# Mutations of a minibinder against a GIY-YIG domain-containing protein

The starting design is a 70-residue, three-helix minibinder that lies against the C-terminal helices and tail of a GIY-YIG domain-containing protein from the Patescibacteria group. All structures and binding changes described here come from computational prediction, not laboratory measurement.

Target: MAYFVYMLLCEDGSYYTGITNDLVKRFRAHTQGLGASYTRSHRPVKIVYQESLPDKSSALKREHVVKQLTHAEKQLLCKAYVPQS

Starting design: QPAVTREDASRAFHEMYRLFRRLRGNRAAVARIVEKYIEPMAEVRESNDYQGAVRVLDQMIAEMRELLAQ

Computed backbone of the complex, before any changes:
């Protein structure tokens, strides 16, 4: 089952990183205040990065990598990111 | 010459990201890359300039490869 690692830009300029098997459903949950405690107090604006992984284990490992990035590193990542079709 | 496509820019991004993950333990090197490239990257993204994005990404890739070779 494919999983996604994703990053949200929040209104205050901060970033939220997560994993899911359904990006559309997960993003909707975040915007409705049902996603995570962080995004309830830091309003999400949009998905700024996503990456498909073949399974949950791979996605968790990648989430850990992304969460360790500094704010400036996350900015570079999302500015450079080009979604595949 | 064929036009640079979204797929070309995406491929360059993935190569850059692969090198970035290898480099991230070197905090000084990563900071230098981020400091140098964040504004050029923002400019090409804002204009949807895939040719420009590939040029900036290729420069970034070359620099990261040099840093990894040290």
């Amino acid at each position: 089952m494919a999983y996604f690692v994703y990053m949200l830009l929040c209104e205050d300029g901060s970033y939220y990183t997560g994993i899911t098997n359904d990006l559309v459903k997960r993003f909707r949950a975040h915007t409705q205040g049902l996603g995570a405690s962080y995004t309830r107090s830091h309003r999400p604006v949009k998905i700024v990065y996503q990456e498909s992984l073949p399974d949950k284990s791979s996605a968790l490992k990648r989430e850990h990598v992304v969460k360790q990035l500094t704010h400036a590193e996350k900015q570079l990542l999302c500015k450079a990111y080009v979604p595949q079709s | 010459q064929p036009a640079v496509t979204r797929e070309d820019a995406s491929r360059a991004f993935h190569e850059m990201y692969r090198l970035f993950r290898r480099l991230r333990g070197n905090r000084a090197a990563v900071a230098r890359i981020v400091e140098k490239y964040i504004e050029p990257m923002a400019e090409v993204r804002e204009s949807n300039d895939y040719q420009g994005a590939v040029r900036v990404l290729d420069q970034m890739i070359a620099e990261m490869r040099e840093l990894l070779a040290q």

Binder helix 1 runs from the target's tail, around Val82, past Tyr49 and Leu77 to Arg62 and Val65. Helix 2 follows the target helix spanning Ala72 to Ala80, and helix 3 reaches the target's Leu76 through Met60. Each design modifies the best design so far and is compared with it.

## 1. Position 49

The first design has serine in place of Asp49, a binder loop residue with no consistent target contact. Predicted affinity is much lower, and the mutation is dropped. The complex cannot be modelled with confidence. Contacts do not explain this, although the aspartate may stabilize the start of helix 3.

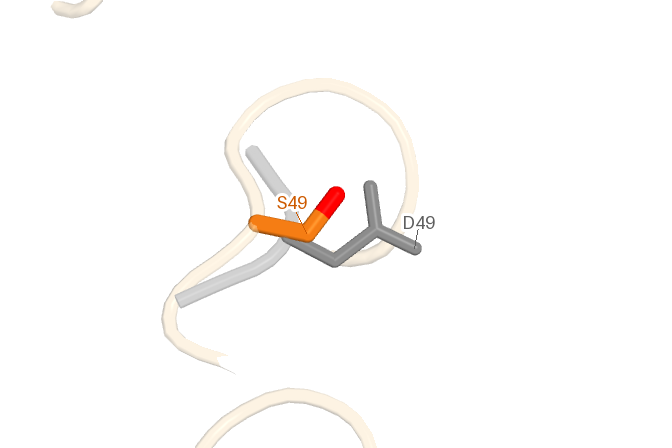
Serine in place of Asp49, overlaid on the earlier pose, with the old side chain gray, the new one orange and no target residue (blue in other close-ups) near enough to draw. Only one of the repeated predictions is pictured each time, with dashes for its possible hydrogen bonds; only those that persist from model to model count as bonds in the text.

## 2. Position 30

Arginine goes in place of Val30, which rests against the target's Glu73 from binder helix 2. Predicted binding is much stronger, making this the best design so far. Arg30 forms a salt bridge with Glu73, while the binder's Arg24 leaves the target's Val65. A positive charge probably suits this acidic neighbour better than a small hydrocarbon does.

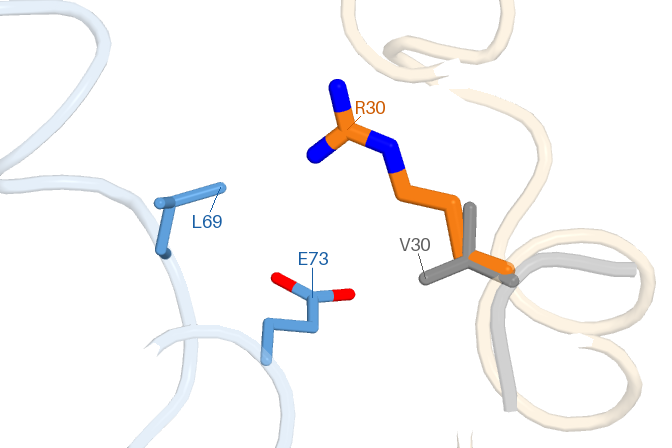
Arginine in place of Val30, with the target's Leu69 and Glu73.

## 3. Positions 30 and 50

This design has glutamate in place of Arg30, the partner of the target's Glu73, and isoleucine in place of Tyr50, which grazes the target's Val82 from helix 3. It comes out far behind in the prediction. No reliable binding arrangement emerges. Repulsion between the two glutamates is plausible, but the loss of Tyr50 may also contribute.

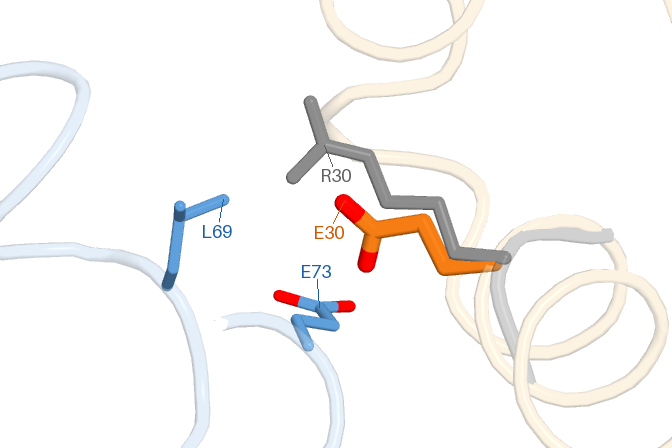
Glutamate in place of Arg30, overlaid on the earlier pose near the target's Leu69 and Glu73.

## 4. Positions 9 and 20

Helix 1 receives lysine in place of Ala9 and leucine in place of Phe20, which contact the target's Val82 and Glu73, respectively. The pair is predicted to be strongly deleterious. Both new side chains only brush the target, and the binder's Ser10 loses its hold on Val82, despite added contacts from the binder's Tyr17. Helix 1 appears less well seated, though either mutation could be responsible.

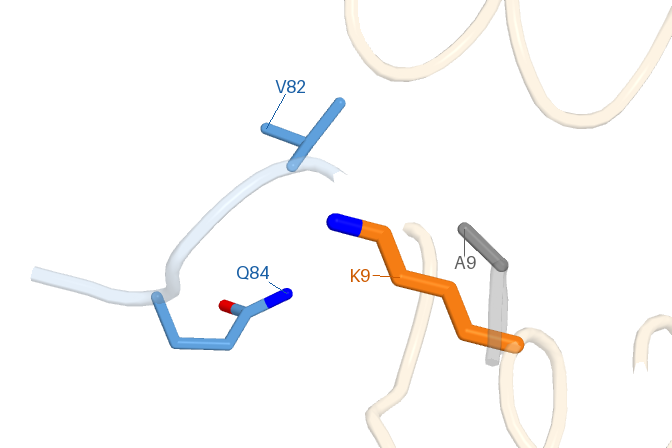
Lysine in place of Ala9 near the target's Val82 and Gln84, with the old binder overlaid on the new pose.

## 5. Position 60

Here phenylalanine stands in place of Met60, the helix 3 contact with the target's Leu76. Predicted affinity falls sharply. Phe60 still meets Leu76, but the binder's Ser10 loses its hydrogen bond to the target's Val82, and the binder's Ile38 shifts from the target's Gln75 toward Ala72. The rigid ring may disturb packing that flexible methionine accommodates.

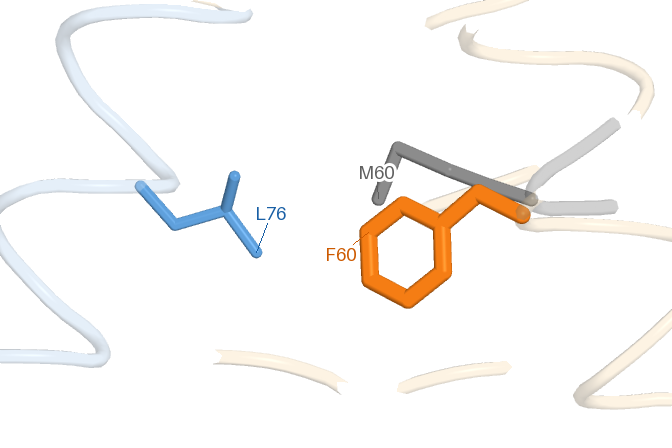
Phenylalanine in place of Met60, beside the target's Leu76.

## 6. Positions 20 and 42

The mutations are isoleucine in place of Phe20, which lies against the target's Glu73, and leucine in place of Ala42, which meets the target's Lys79 from helix 2. Predicted binding is far weaker. The binder's placement becomes uncertain, so neither the missing ring nor the added bulk at position 42 can be singled out.

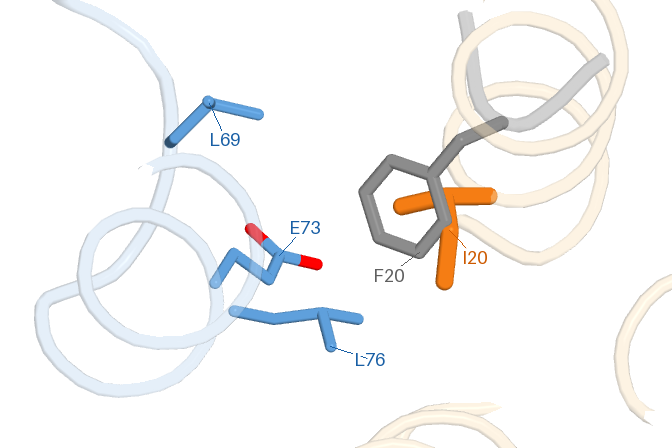
Isoleucine in place of Phe20, with the target's Leu69, Glu73 and Leu76.

## 7. Positions 17 and 38

This design puts arginine in place of Tyr17 on helix 1 and leucine in place of Ile38 on helix 2. The tyrosine touches the target's Leu77, and the isoleucine its Gln75 and Leu76. The design comes out ahead in the prediction, and both mutations are carried forward.

Arg17 keeps the Leu77 contact and adds a hydrogen bond to the target's Tyr49 and a salt bridge with its Glu51. Leu38 keeps the same partners as isoleucine. The new polar contacts may offset the loss of the binder's Ser10 hydrogen bond and Arg30 salt bridge, but neither mutation is tested alone.

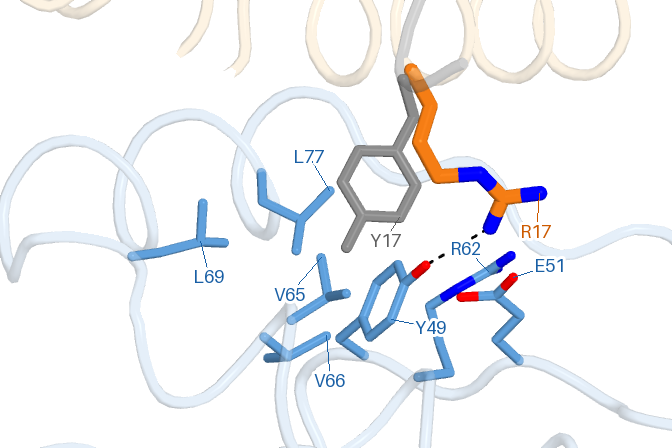
Arginine in place of Tyr17, among target residues including Tyr49, Glu51 and Leu77.

## 8. Positions 9 and 17

Serine goes in place of Ala9, next to the target's Val82, and lysine in place of Arg17, which engages the target's Tyr49, Glu51 and Leu77. Predicted affinity is much lower. Ser9 still touches Val82, though the binder's Ser10 no longer does. Lys17 retains the hydrogen bond and salt bridge but sits near the target's Arg62. That repulsion, or a polar group beside Val82, could account for the drop.

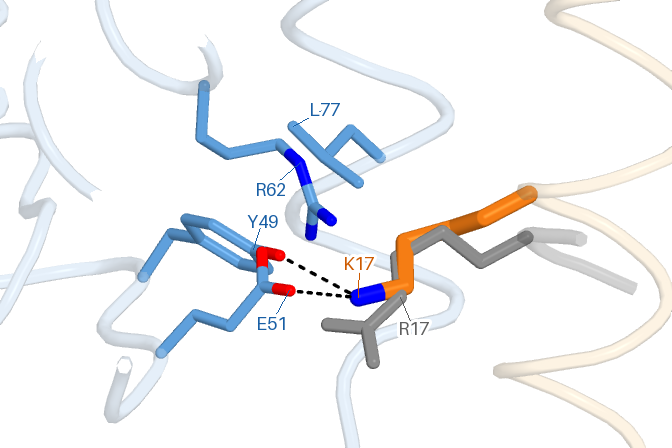
Lysine in place of Arg17, with the target's Tyr49, Glu51, Arg62 and Leu77.

## 9. Positions 34 and 38

Helix 2 takes isoleucine in place of Val34, which contacts the target's Ala72 and Glu73, and asparagine in place of Leu38, which contacts its Gln75 and Leu76. The combination is predicted to be highly deleterious. No dependable model of the complex results. Asparagine is a poor chemical match for Leu76, and isoleucine may crowd Ala72.

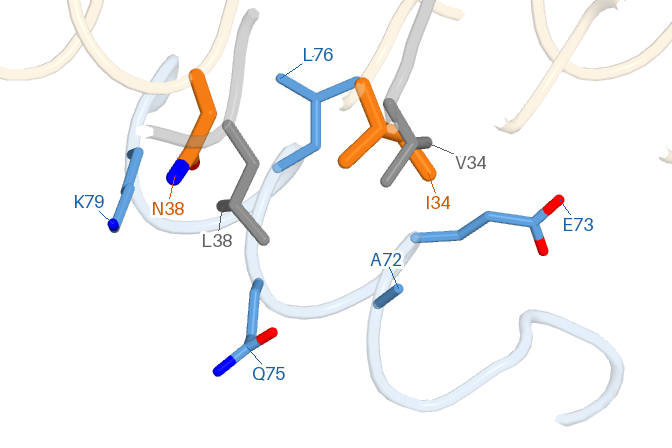
Isoleucine in place of Val34 and asparagine in place of Leu38, along the target's Ala72, Glu73, Gln75, Leu76 and Lys79.

## 10. Positions 9 and 20

This design carries glutamate in place of Ala9, beside the target's Val82, and methionine in place of Phe20, beside its Glu73. It falls far behind in the prediction. The binder finds no well-defined position. A charge against Val82 and the loss of a flat ring are both possible causes.

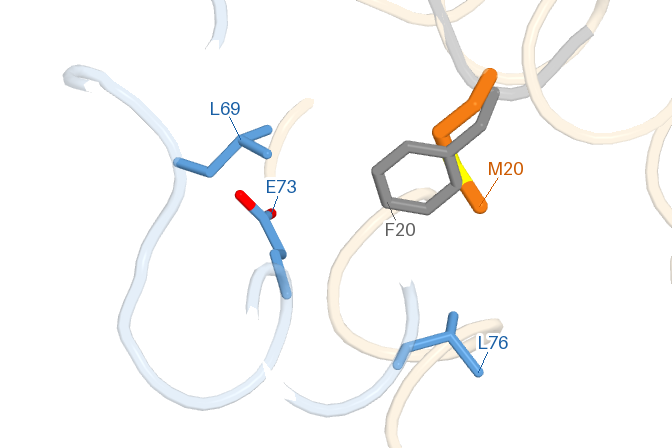
Methionine in place of Phe20, overlaid on the earlier pose near the target's Leu69, Glu73 and Leu76.

## 11. Positions 17 and 24

Phenylalanine goes in place of Arg17, the partner of the target's Tyr49, Glu51 and Leu77. Glutamine goes in place of Arg24, a loop residue now without a lasting target contact. Predicted binding is stronger, and this becomes the best design so far.

Phe17 gives up the salt bridge and nestles against the target's Tyr49, Val66 and Leu77, while Gln24 stays clear of the target. The binder's Ser10 regains its hydrogen bond to the target's Val82 backbone. Filling a largely hydrophobic patch is the likely benefit, although the glutamine could contribute indirectly.

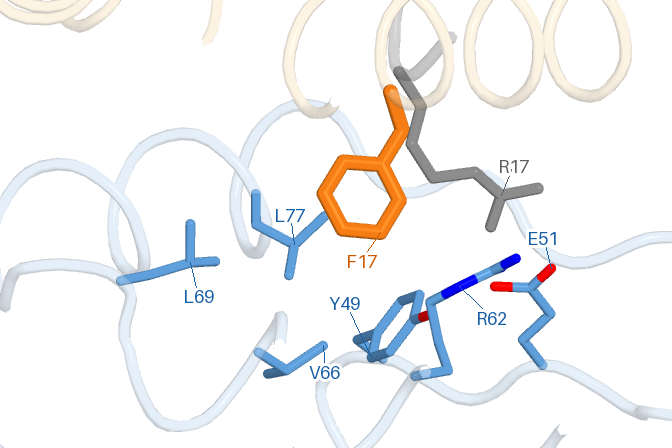
Phenylalanine in place of Arg17, among target residues including Tyr49, Val66 and Leu77.

## 12. Positions 41 and 57

Here lysine stands in place of Met41, which covers the target's Leu76, Lys79 and Ala80 from helix 2. Tyrosine stands in place of Leu57, which just reaches Ala80 from helix 3. Predicted affinity drops steeply. Tyr57 hydrogen-bonds to the target's backbone at Ala80 and Val82, but Lys41 and the binder's Ser10 both disengage. The new bonds apparently cannot make up for the lost packing.

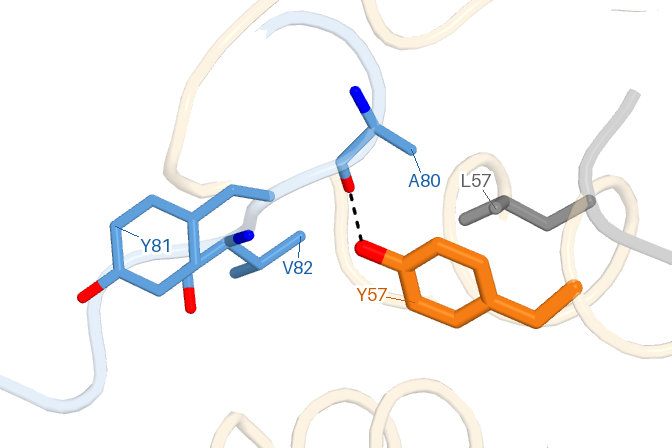
Tyrosine in place of Leu57, with the target's Ala80, Tyr81 and Val82.

## 13. Positions 10 and 13

Helix 1 receives alanine in place of Ser10 and valine in place of Phe13. The serine bonds to the target's Val82 backbone, and the phenylalanine sits among its Tyr49, Leu77, Ala80 and Tyr81. Predicted binding is much weaker. Ala10 has no persistent contact, Val13 hardly reaches the pocket walls, and the binder's Arg21 also detaches. The smaller side chains probably leave the interface underfilled.

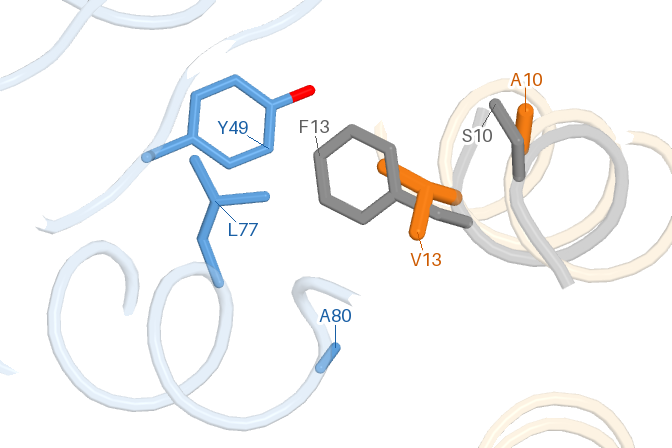
Valine in place of Phe13 and alanine in place of Ser10, with the target's Tyr49, Leu77 and Ala80 and the old binder overlaid on the new pose.

## 14. Positions 13 and 20

The mutations are tyrosine in place of Phe13, in the pocket by the target's Tyr49 and Leu77, and valine in place of Phe20, against its Glu73. The design comes out well behind in the prediction, by a wide margin. Tyr13 hydrogen-bonds to the target's backbone at Val48 and Leu77 but loses Tyr49, and Val20 only skims the target's Leu69. The binder's Arg21 gains a salt bridge with the target's Glu51, yet lost ring contacts seem to outweigh these polar additions.

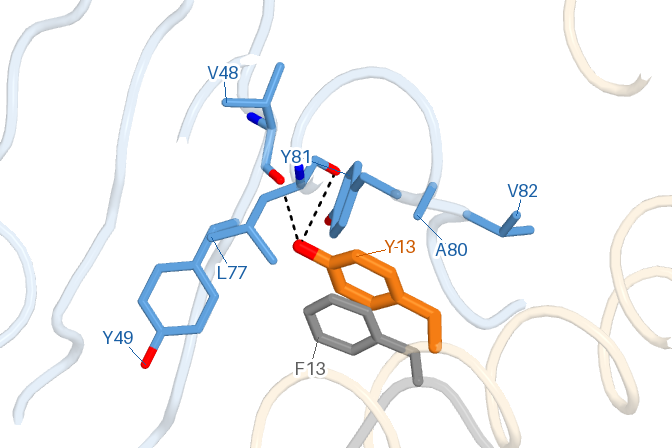
Tyrosine in place of Phe13, among target residues including Val48, Tyr49, Leu77 and Tyr81.

## 15. Positions 17 and 30

Valine goes in place of both Phe17, which contacts the target's Tyr49, Val66 and Leu77, and Arg30, which again pairs with its Glu73. The change is predicted to be strongly deleterious. Val17 makes only glancing contact with the target's Arg62 and Leu77, and Val30 touches Glu73 without a salt bridge. Design 2 suggests that the arginine accounts for some of the difference, and the vacated patch at position 17 may add to it.

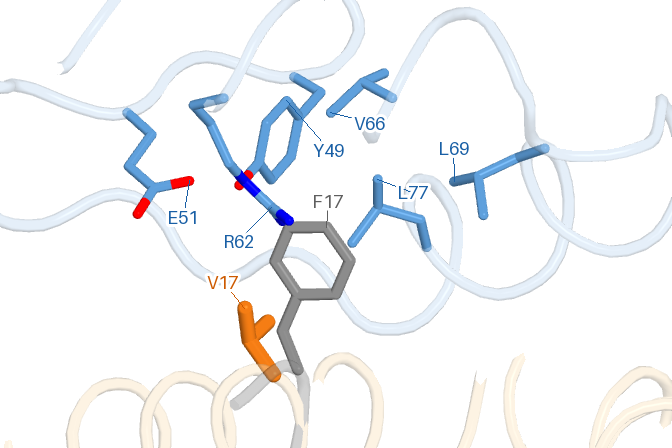
Valine in place of Phe17, with target residues including Tyr49, Arg62, Val66 and Leu77.

## 16. Positions 20 and 21

This design has tryptophan in place of Phe20, against the target's Glu73, and methionine in place of Arg21, which touches the target's Val65 and similarly charged Arg62. Predicted affinity is far lower. Trp20 adds the target's Leu69, and Met21 keeps Val65 without the charge conflict. However, the binder's Arg30 loses Glu73 and its Phe17 loses the target's Val66, perhaps because the larger ring displaces them.

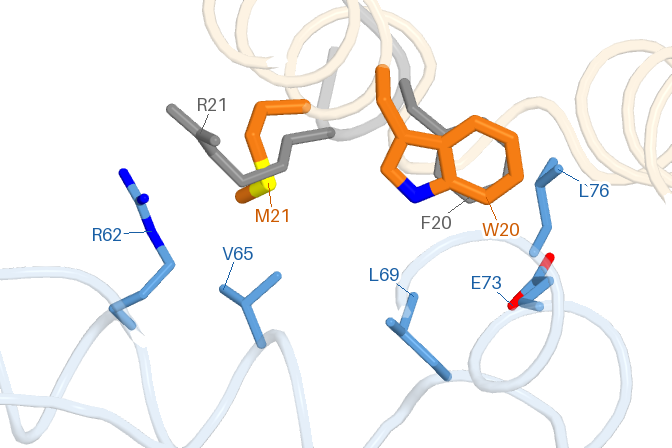
Tryptophan in place of Phe20 and methionine in place of Arg21, with the target's Arg62, Val65, Leu69, Glu73 and Leu76.

## 17. Position 45

Tryptophan goes in place of Arg45, which hydrogen-bonds from helix 2 to the target's Tyr81 backbone. The mutation is predicted to be roughly neutral and is not retained. Trp45 lies against the target's Lys79 instead, suggesting an even exchange of a hydrogen bond for packing.

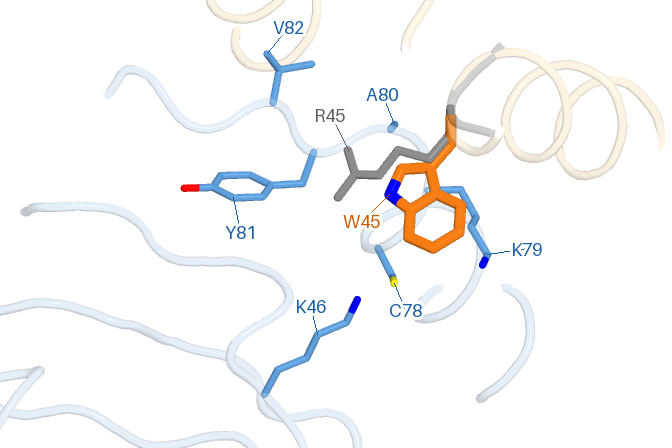
Tryptophan in place of Arg45, near target residues including Lys79 and Tyr81.

## The final design and the target's preferences

Design 11 is the best overall, with a confidently modelled interface and much stronger predicted binding than the start. It carries phenylalanine in place of Tyr17, glutamine in place of Arg24, arginine in place of Val30 and leucine in place of Ile38.

Final design: QPAVTREDASRAFHEMFRLFRRLQGNRAARARIVEKYLEPMAEVRESNDYQGAVRVLDQMIAEMRELLAQ

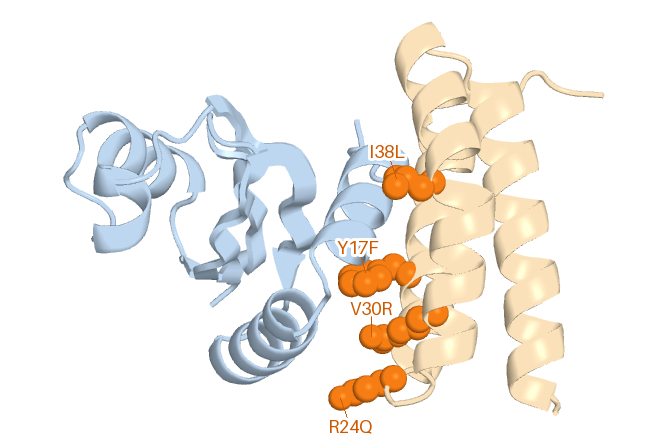
The final complex, with the target pale blue, the binder pale orange and the side chains that differ from the start as orange spheres.

The predictions favor a hydrophobic centre with polar contacts at its edges. On the binder, this means phenylalanines at 13 and 17 against the target's Tyr49 and Leu77, with Leu38, Met41 and Met60 around the target's Leu76. The binder's Phe20, Arg30 and Val34 meet the target's Glu73, and the arginine is the only gain traced to a single mutation. Small residues, the binder's Ala9 and Ser10, suit the target's Val82, while binder position 45 accepts arginine or tryptophan.

The predictions disfavor shrinking the aromatic side chains, making binder positions 38 or 41 polar, and placing an acid at 30. Every design that replaces Ala9 or Phe20 also has weaker predicted binding. All of these changes come paired with another mutation, so their individual costs remain uncertain. Phenylalanine at 60 and serine at 49 are each predicted to be deleterious alone, the latter without touching the target.